The target is a phage head-tail adapter protein from Dietzia: MIVFQDRAVLERREIVDRDRYGSPIYADVEIPVRCTMSPLGSTETVAHRDMVSTRYRMLTGPRTEIKPADRVVWRGVDYDVDGDVERHTVAGRDHHFEVILKRTTG

The starting binder is a nanobody (VHH) of 116 residues: EVQLVESGGGLVQPGRSLTLSCAASGFNSDINAMGWYRQAPGKQRELVAAIKDEAILRADSVKGRFTISRDNAKNSIYLQMNSLRPEDTALYYCAAGSELSEAEYWGQGTQVTVSS

Predicted starting complex, target first:
Amino acid sequence: MIVFQDRAVLERREIVDRDRYGSPIYADVEIPVRCTMSPLGSTETVAHRDMVSTRYRMLTGPRTEIKPADRVVWRGVDYDVDGDVERHTVAGRDHHFEVILKRTTG
Amino acid sequence: EVQLVESGGGLVQPGRSLTLSCAASGFNSDINAMGWYRQAPGKQRELVAAIKDEAILRADSVKGRFTISRDNAKNSIYLQMNSLRPEDTALYYCAAGSELSEAEYWGQGTQVTVSS
């Protein structure tokens, strides 16, 4: 049984139109999610001397599919997906998704 | 029949704020998203912001300045426009459809003019 006690926001860039020259017009889609955040990496100082890990394991429920290009914002800190999204199933149904996150540099 | 009624447009000075409102009626079960588009003279209509369930879409040009919200009890959406610039001058349309970037129904529009 997984308890999704944390709250984060997925930021997903999408093409929503093209201009008259054929160039893509982008928008951000922001999706609030419940999740479990477990630290994996070294702690580092962020603005205001807060200490956070450089990497996290993030779990989400079966209705909250994470995409590899998503950015995750949690407690004011940005993370990128590091590697593949693991889909975990039980009895032929999605049970949860798992990703490794790394803190966004820059 | 689906009807969308915008309000809150006007003439404002640069740097000021406005709130647009859109009240919806006549929705059926196929309409899951609402949003705001704008069209300046001589330009293509562009998506500004949309909301579907908890997901929010905002165009890059307004990120950090505009906020969309929804009141499900009133079947209404709102666009809070802060730090307005002359380039935000446009006719603003409320729109509704099945997806965040798919407009099937349109209001008549409300004019926003940002000028000294």

The site lies on the target's strands, at Arg13 to Asp17 and Ile25 to Pro32. The binder's CDR2 pairs with the second stretch through backbone hydrogen bonds, from Ile56 to target Glu30 and from Arg58 to target Asp28. CDR3 lies by target Val16 and Val29, while framework residues Asp60 and Lys63 form salt bridges with target Arg13 and Asp28, respectively. Numbering is sequential along each chain and follows no antibody scheme.

Binding has not been measured; every structure and effect described here is a computational prediction. Each mutant is compared with the template, meaning the best design so far.

The first mutant has tyrosine in place of Asn32, in CDR1, and the modelled interaction gets stronger. Neither residue keeps a steady contact with the target, so the contacts do not explain the gain. Tyr32 joins the template.

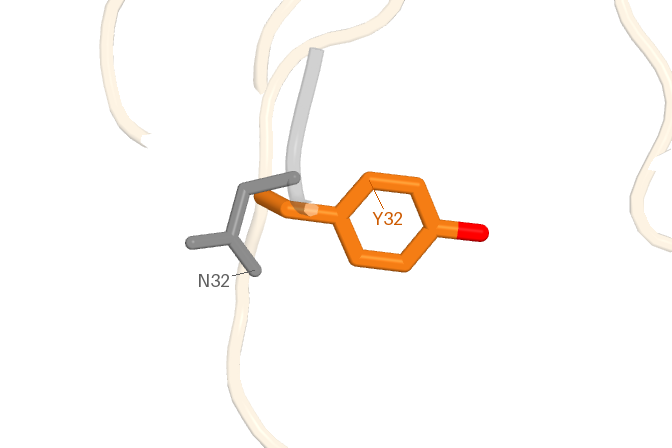
Tyrosine (orange) in place of Asn32 (gray), with no target residue (blue in other close-ups) near enough to be drawn. Throughout, dashed lines are the polar contacts of just the one model drawn; the text goes by what most predictions agree on, which may be fewer bonds.

With histidine in place of Leu100, in CDR3, the nanobody is a poorer predicted binder. Leucine only grazes target Val29, yet the histidine mutant cannot be placed on the target with confidence. A polar ring may be a poor neighbour for the valine. Leu100 stays.

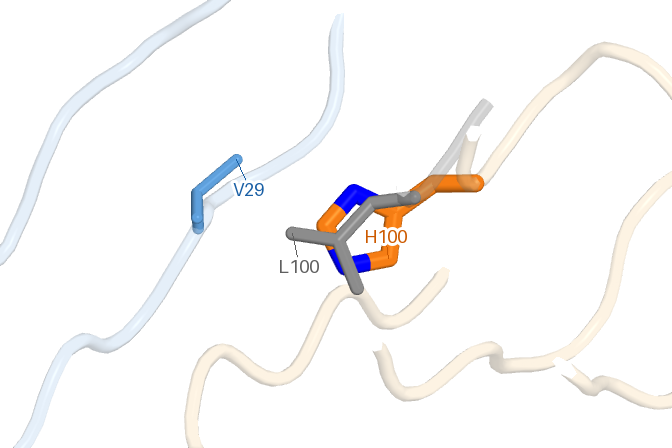
Histidine in place of Leu100, with target Val29.

Threonine in place of Arg58, in CDR2, is predicted to make binding tighter. The backbone hydrogen bond to target Asp28 remains, while the salt bridge to target Glu30 goes, so that bridge is dispensable here. Threonine branches at its beta carbon and favors an extended backbone, which may suit the strand pairing. Thr58 is carried forward.

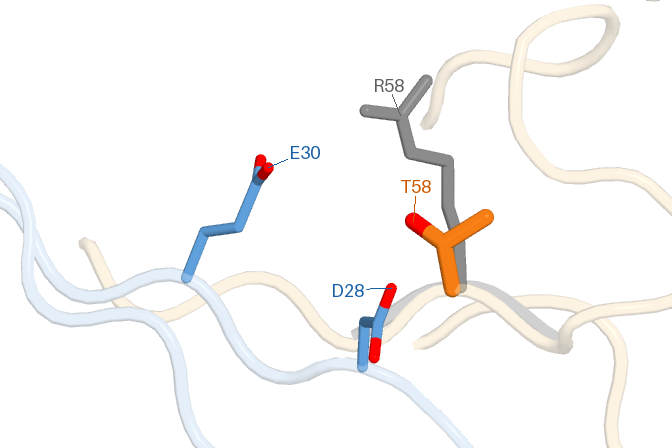
Threonine in place of Arg58, with target Asp28 and Glu30.

The next mutant combines valine in place of Leu57 with arginine in place of Ser101, and the modelled interaction gets much weaker. In the template, Leu57 rests against target Ala27 and Val29, and Ser101 against target Val16. The mutant has no reliable bound arrangement. Shortening one side chain or bringing a long, charged one beside a valine could each be costly, but the effects cannot be separated. Neither substitution is kept.

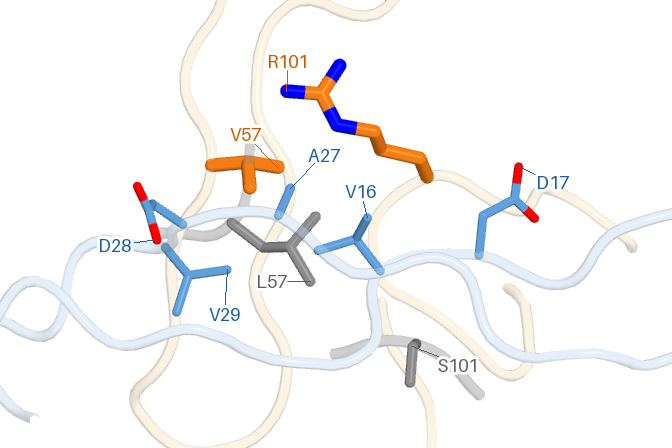
Valine in place of Leu57 and arginine in place of Ser101, with target Val16, Asp17, Ala27, Asp28 and Val29.

Tryptophan in place of Ser101 gives a poorer predicted binder. The large ring covers target Glu14 as well as Val16, and binder Leu100 settles against target Val29. Elsewhere, however, the binder loses the Thr58 backbone bond and the Lys63 packing with target Asp28, along with the Asp60 salt bridge to target Arg13. Making room for the ring seems to disturb the rest of the interface, and the template keeps serine.

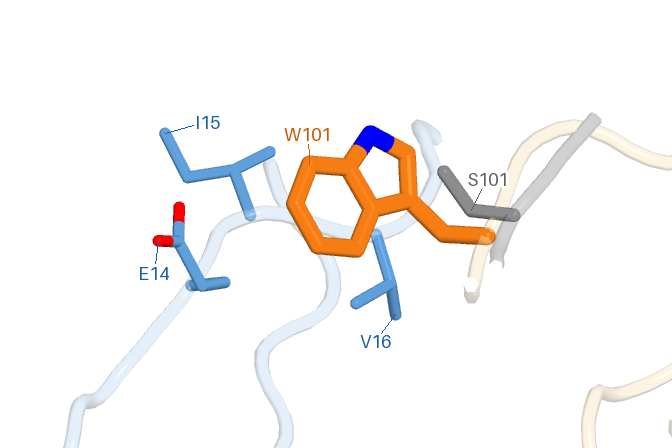
Tryptophan in place of Ser101, with target Glu14, Ile15 and Val16.

Serine in place of Glu54, in CDR2, leaves predicted binding about the same. Both residues lie against target Pro32, which suggests that this contact needs neither the length nor the charge of glutamate. The template is unchanged.

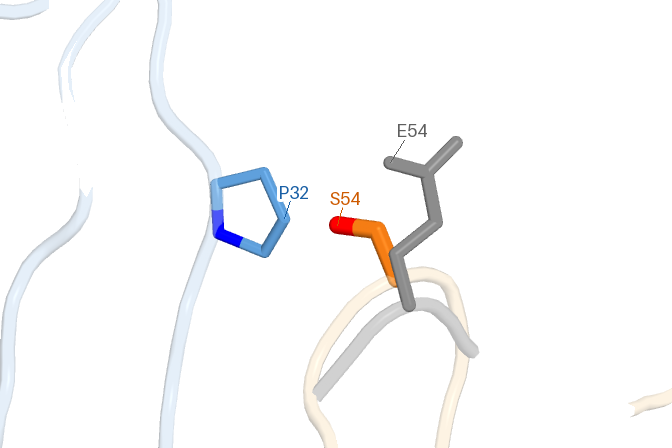
Serine in place of Glu54, with target Pro32.

A mutant with leucine in place of Ser101 is predicted to bind far more weakly. Leucine meets target Val16 just as serine does, and two hydrophobic side chains would ordinarily pair well, so the contacts leave this loss unexplained. The substitution is dropped.

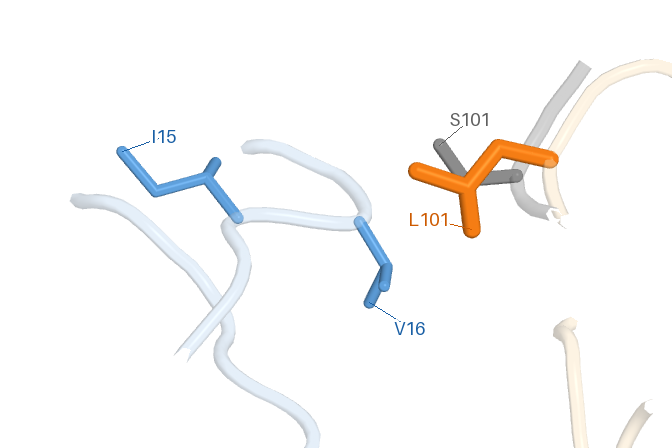
Leucine in place of Ser101, with target Ile15 and Val16.

With glycine in place of Ser101, the modelled interaction gets weaker. Removing the side chain removes the steady contact with target Val16, and glycine may also loosen the loop. Even the small serine appears to contribute, and it stays.

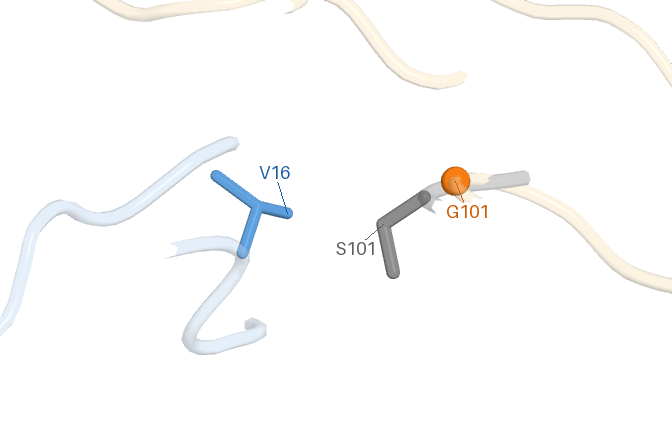
Glycine in place of Ser101, with target Val16.

Isoleucine in place of Leu57 makes a much poorer predicted binder. Where leucine fits against target Ala27 and Val29, its isomer yields no dependable model of the complex. The two have the same size and similar hydrophobicity, so shape is the likely issue: isoleucine, like the valine tried earlier, branches next to the backbone. The template retains Leu57.

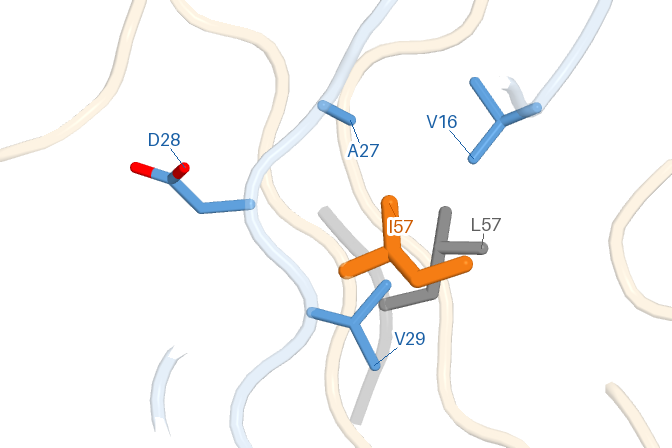
Isoleucine in place of Leu57, with target Val16, Ala27, Asp28 and Val29.

When isoleucine stands in place of both Leu57 and Thr58, the nanobody is predicted to bind far more weakly. Its position becomes uncertain, so neither the packing on target Ala27 and Val29 nor the backbone bond to target Asp28 can be assessed. The substitution at 57 causes a large loss by itself, and the one at 58 does not rescue it. Both are discarded.

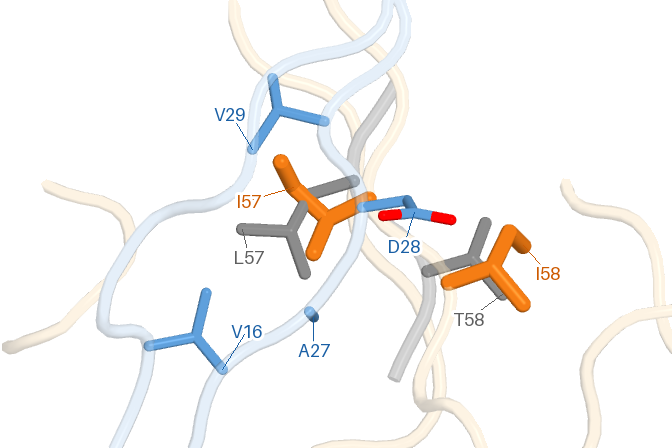
Isoleucine in place of Leu57 and of Thr58, with target Val16, Ala27, Asp28 and Val29.

Leucine in place of Glu54, together with threonine in place of Ser101, makes little difference to the modelled interaction. Leu54 keeps the contact with target Pro32, while Thr101 touches target Val16 more lightly than serine does. This fits a tolerant position 54, although opposing effects could be cancelling. The template stays as it is.

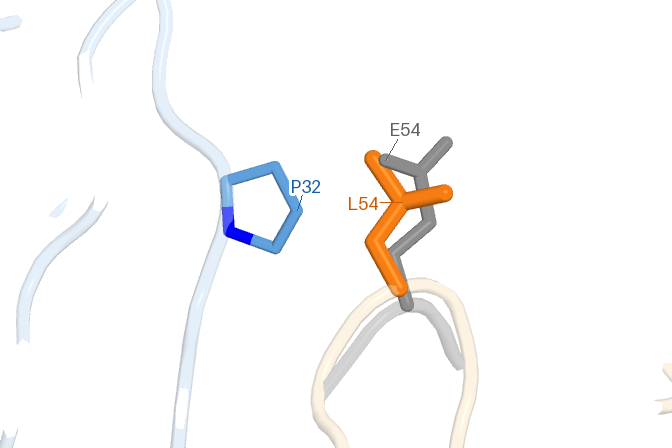
Leucine in place of Glu54, with target Pro32.

Glutamine in place of Ser101 produces a better predicted binder. It preserves the packing against target Val16 and adds a hydrogen bond to target Glu14. In the framework, Asp60 gains packing and a backbone hydrogen bond with target Tyr26. Glutamine plausibly suits this mixed surface because its slim stem can lie along the valine while its amide reaches a polar partner, a combination leucine cannot offer. Gln101 enters the template.

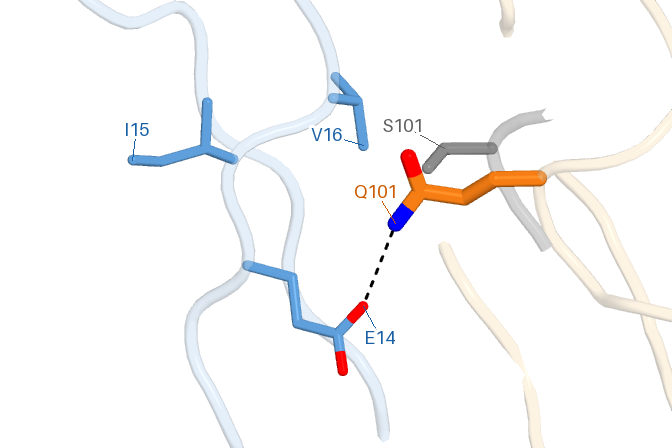
Glutamine in place of Ser101, with target Glu14, Ile15 and Val16.

Histidine in place of Leu100 is now tried beside Gln101, and the modelled interaction gets much weaker. Both leucine and histidine only brush target Val29, so the contacts do not account for so large a drop. Histidine has now been unfavorable in two backgrounds, and leucine remains.

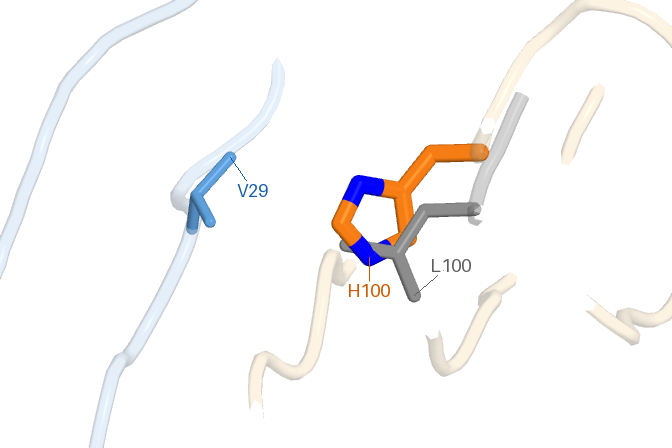
Histidine in place of Leu100, with target Val29.

Pairing arginine in place of Thr58 with histidine in place of Leu100 gives a poorer predicted binder. Arg58 keeps the backbone bond to target Asp28 and restores the salt bridge to target Glu30, while His100 has no lasting contact. Binder Leu57 loses target Ala27, and binder Asp60 loses its hold on target Tyr26. The decline is milder than with histidine alone, so the earlier advantage of threonine over arginine may depend on the background. Neither substitution is adopted.

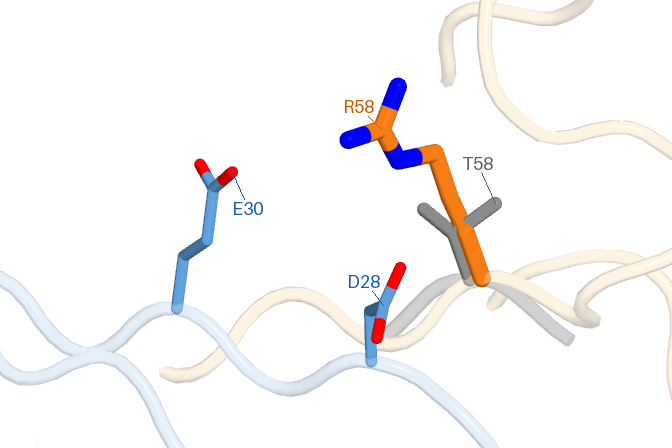
Arginine in place of Thr58, with target Asp28 and Glu30.

With phenylalanine in place of Leu100, the nanobody is predicted to bind about as tightly as before. The ring makes fuller contact with target Val29, to no evident benefit. Set beside the histidine results, this suggests that nonpolar character matters more here than the extent of contact. The template keeps Leu100.

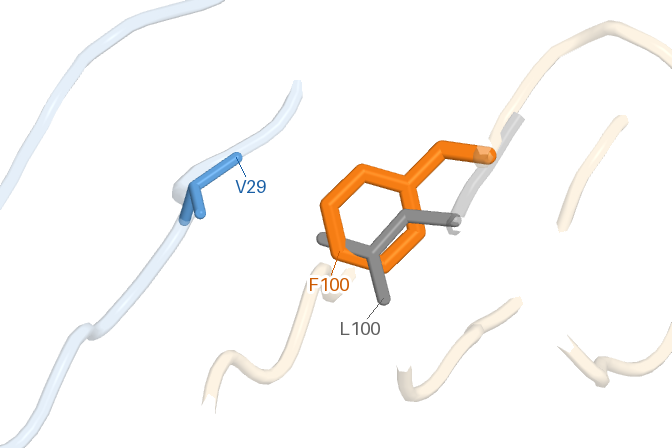
Phenylalanine in place of Leu100, with target Val29.

Arginine goes in place of both Ile56 and Ala59, in CDR2, and the modelled interaction gets stronger. Position 56 retains its backbone bond to target Glu30. Ala59 only skims target Tyr26 and Ala27, whereas Arg59 forms a salt bridge with target Asp17. Binder Lys63 also gains a salt bridge to target Glu30, although binder Leu47 leaves target Val16 and binder Glu46 comes near the like charge of target Asp17. Added positive charge probably suits this acidic surface, but neither arginine can be credited separately. Both are kept.

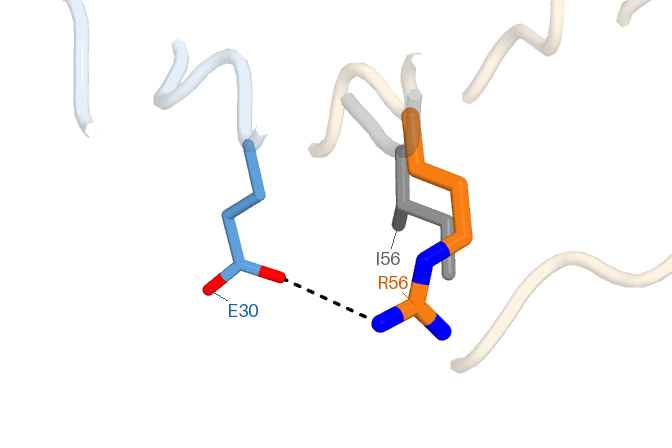
Arginine in place of Ile56, with target Glu30.

The best design overall carries Tyr32, Arg56, Thr58, Arg59 and Gln101: EVQLVESGGGLVQPGRSLTLSCAASGFNSDIYAMGWYRQAPGKQRELVAAIKDEARLTRDSVKGRFTISRDNAKNSIYLQMNSLRPEDTALYYCAAGSELQEAEYWGQGTQVTVSS

It is a far better predicted binder than the starting nanobody, and its interface is modelled with confidence. In this complex, binder Ala55 rests on target Ile31, Leu57 reaches target Val16 as well as Ala27 and Val29, and Gln101 also hydrogen bonds to the backbone of target Ile15.

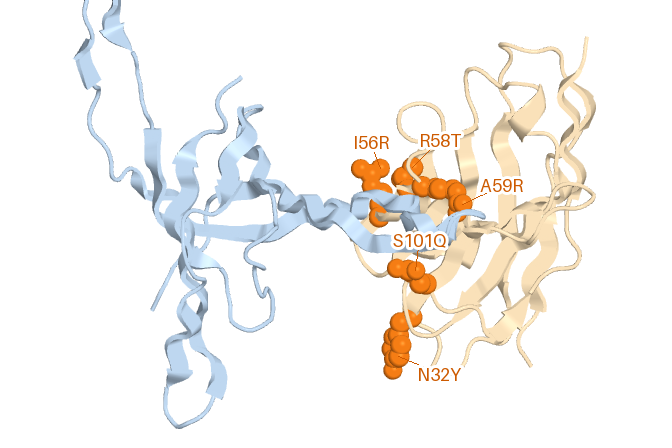
The whole final complex, with the target pale blue, the binder pale orange and the side chains that differ from the start as orange spheres.

For this target, the predictions favor a binder that pairs with its strand, with backbone hydrogen bonds from binder positions 56, 58 and 60 to target Glu30, Asp28 and Tyr26. Threonine serves well at 58, and position 57 calls for leucine against the hydrophobic patch of target Val16, Ala27 and Val29. Around this core they favor complementary charges: binder Asp60 facing target Arg13, Lys63 facing target Asp28 and Glu30, and the jointly introduced arginines at 56 and 59, the latter facing target Asp17. In CDR3 they prefer a nonpolar residue at 100 and glutamine at 101, which can both pack and hydrogen bond. Binder Tyr32 is favored without a steady contact, and position 54 appears permissive.

The predictions argue against beta-branched residues at binder position 57, histidine at 100, and glycine or bulky hydrophobic residues at 101. They also caution against judging a substitution by its own contacts alone, since extra packing or a new salt bridge can come with losses elsewhere along the paired strand.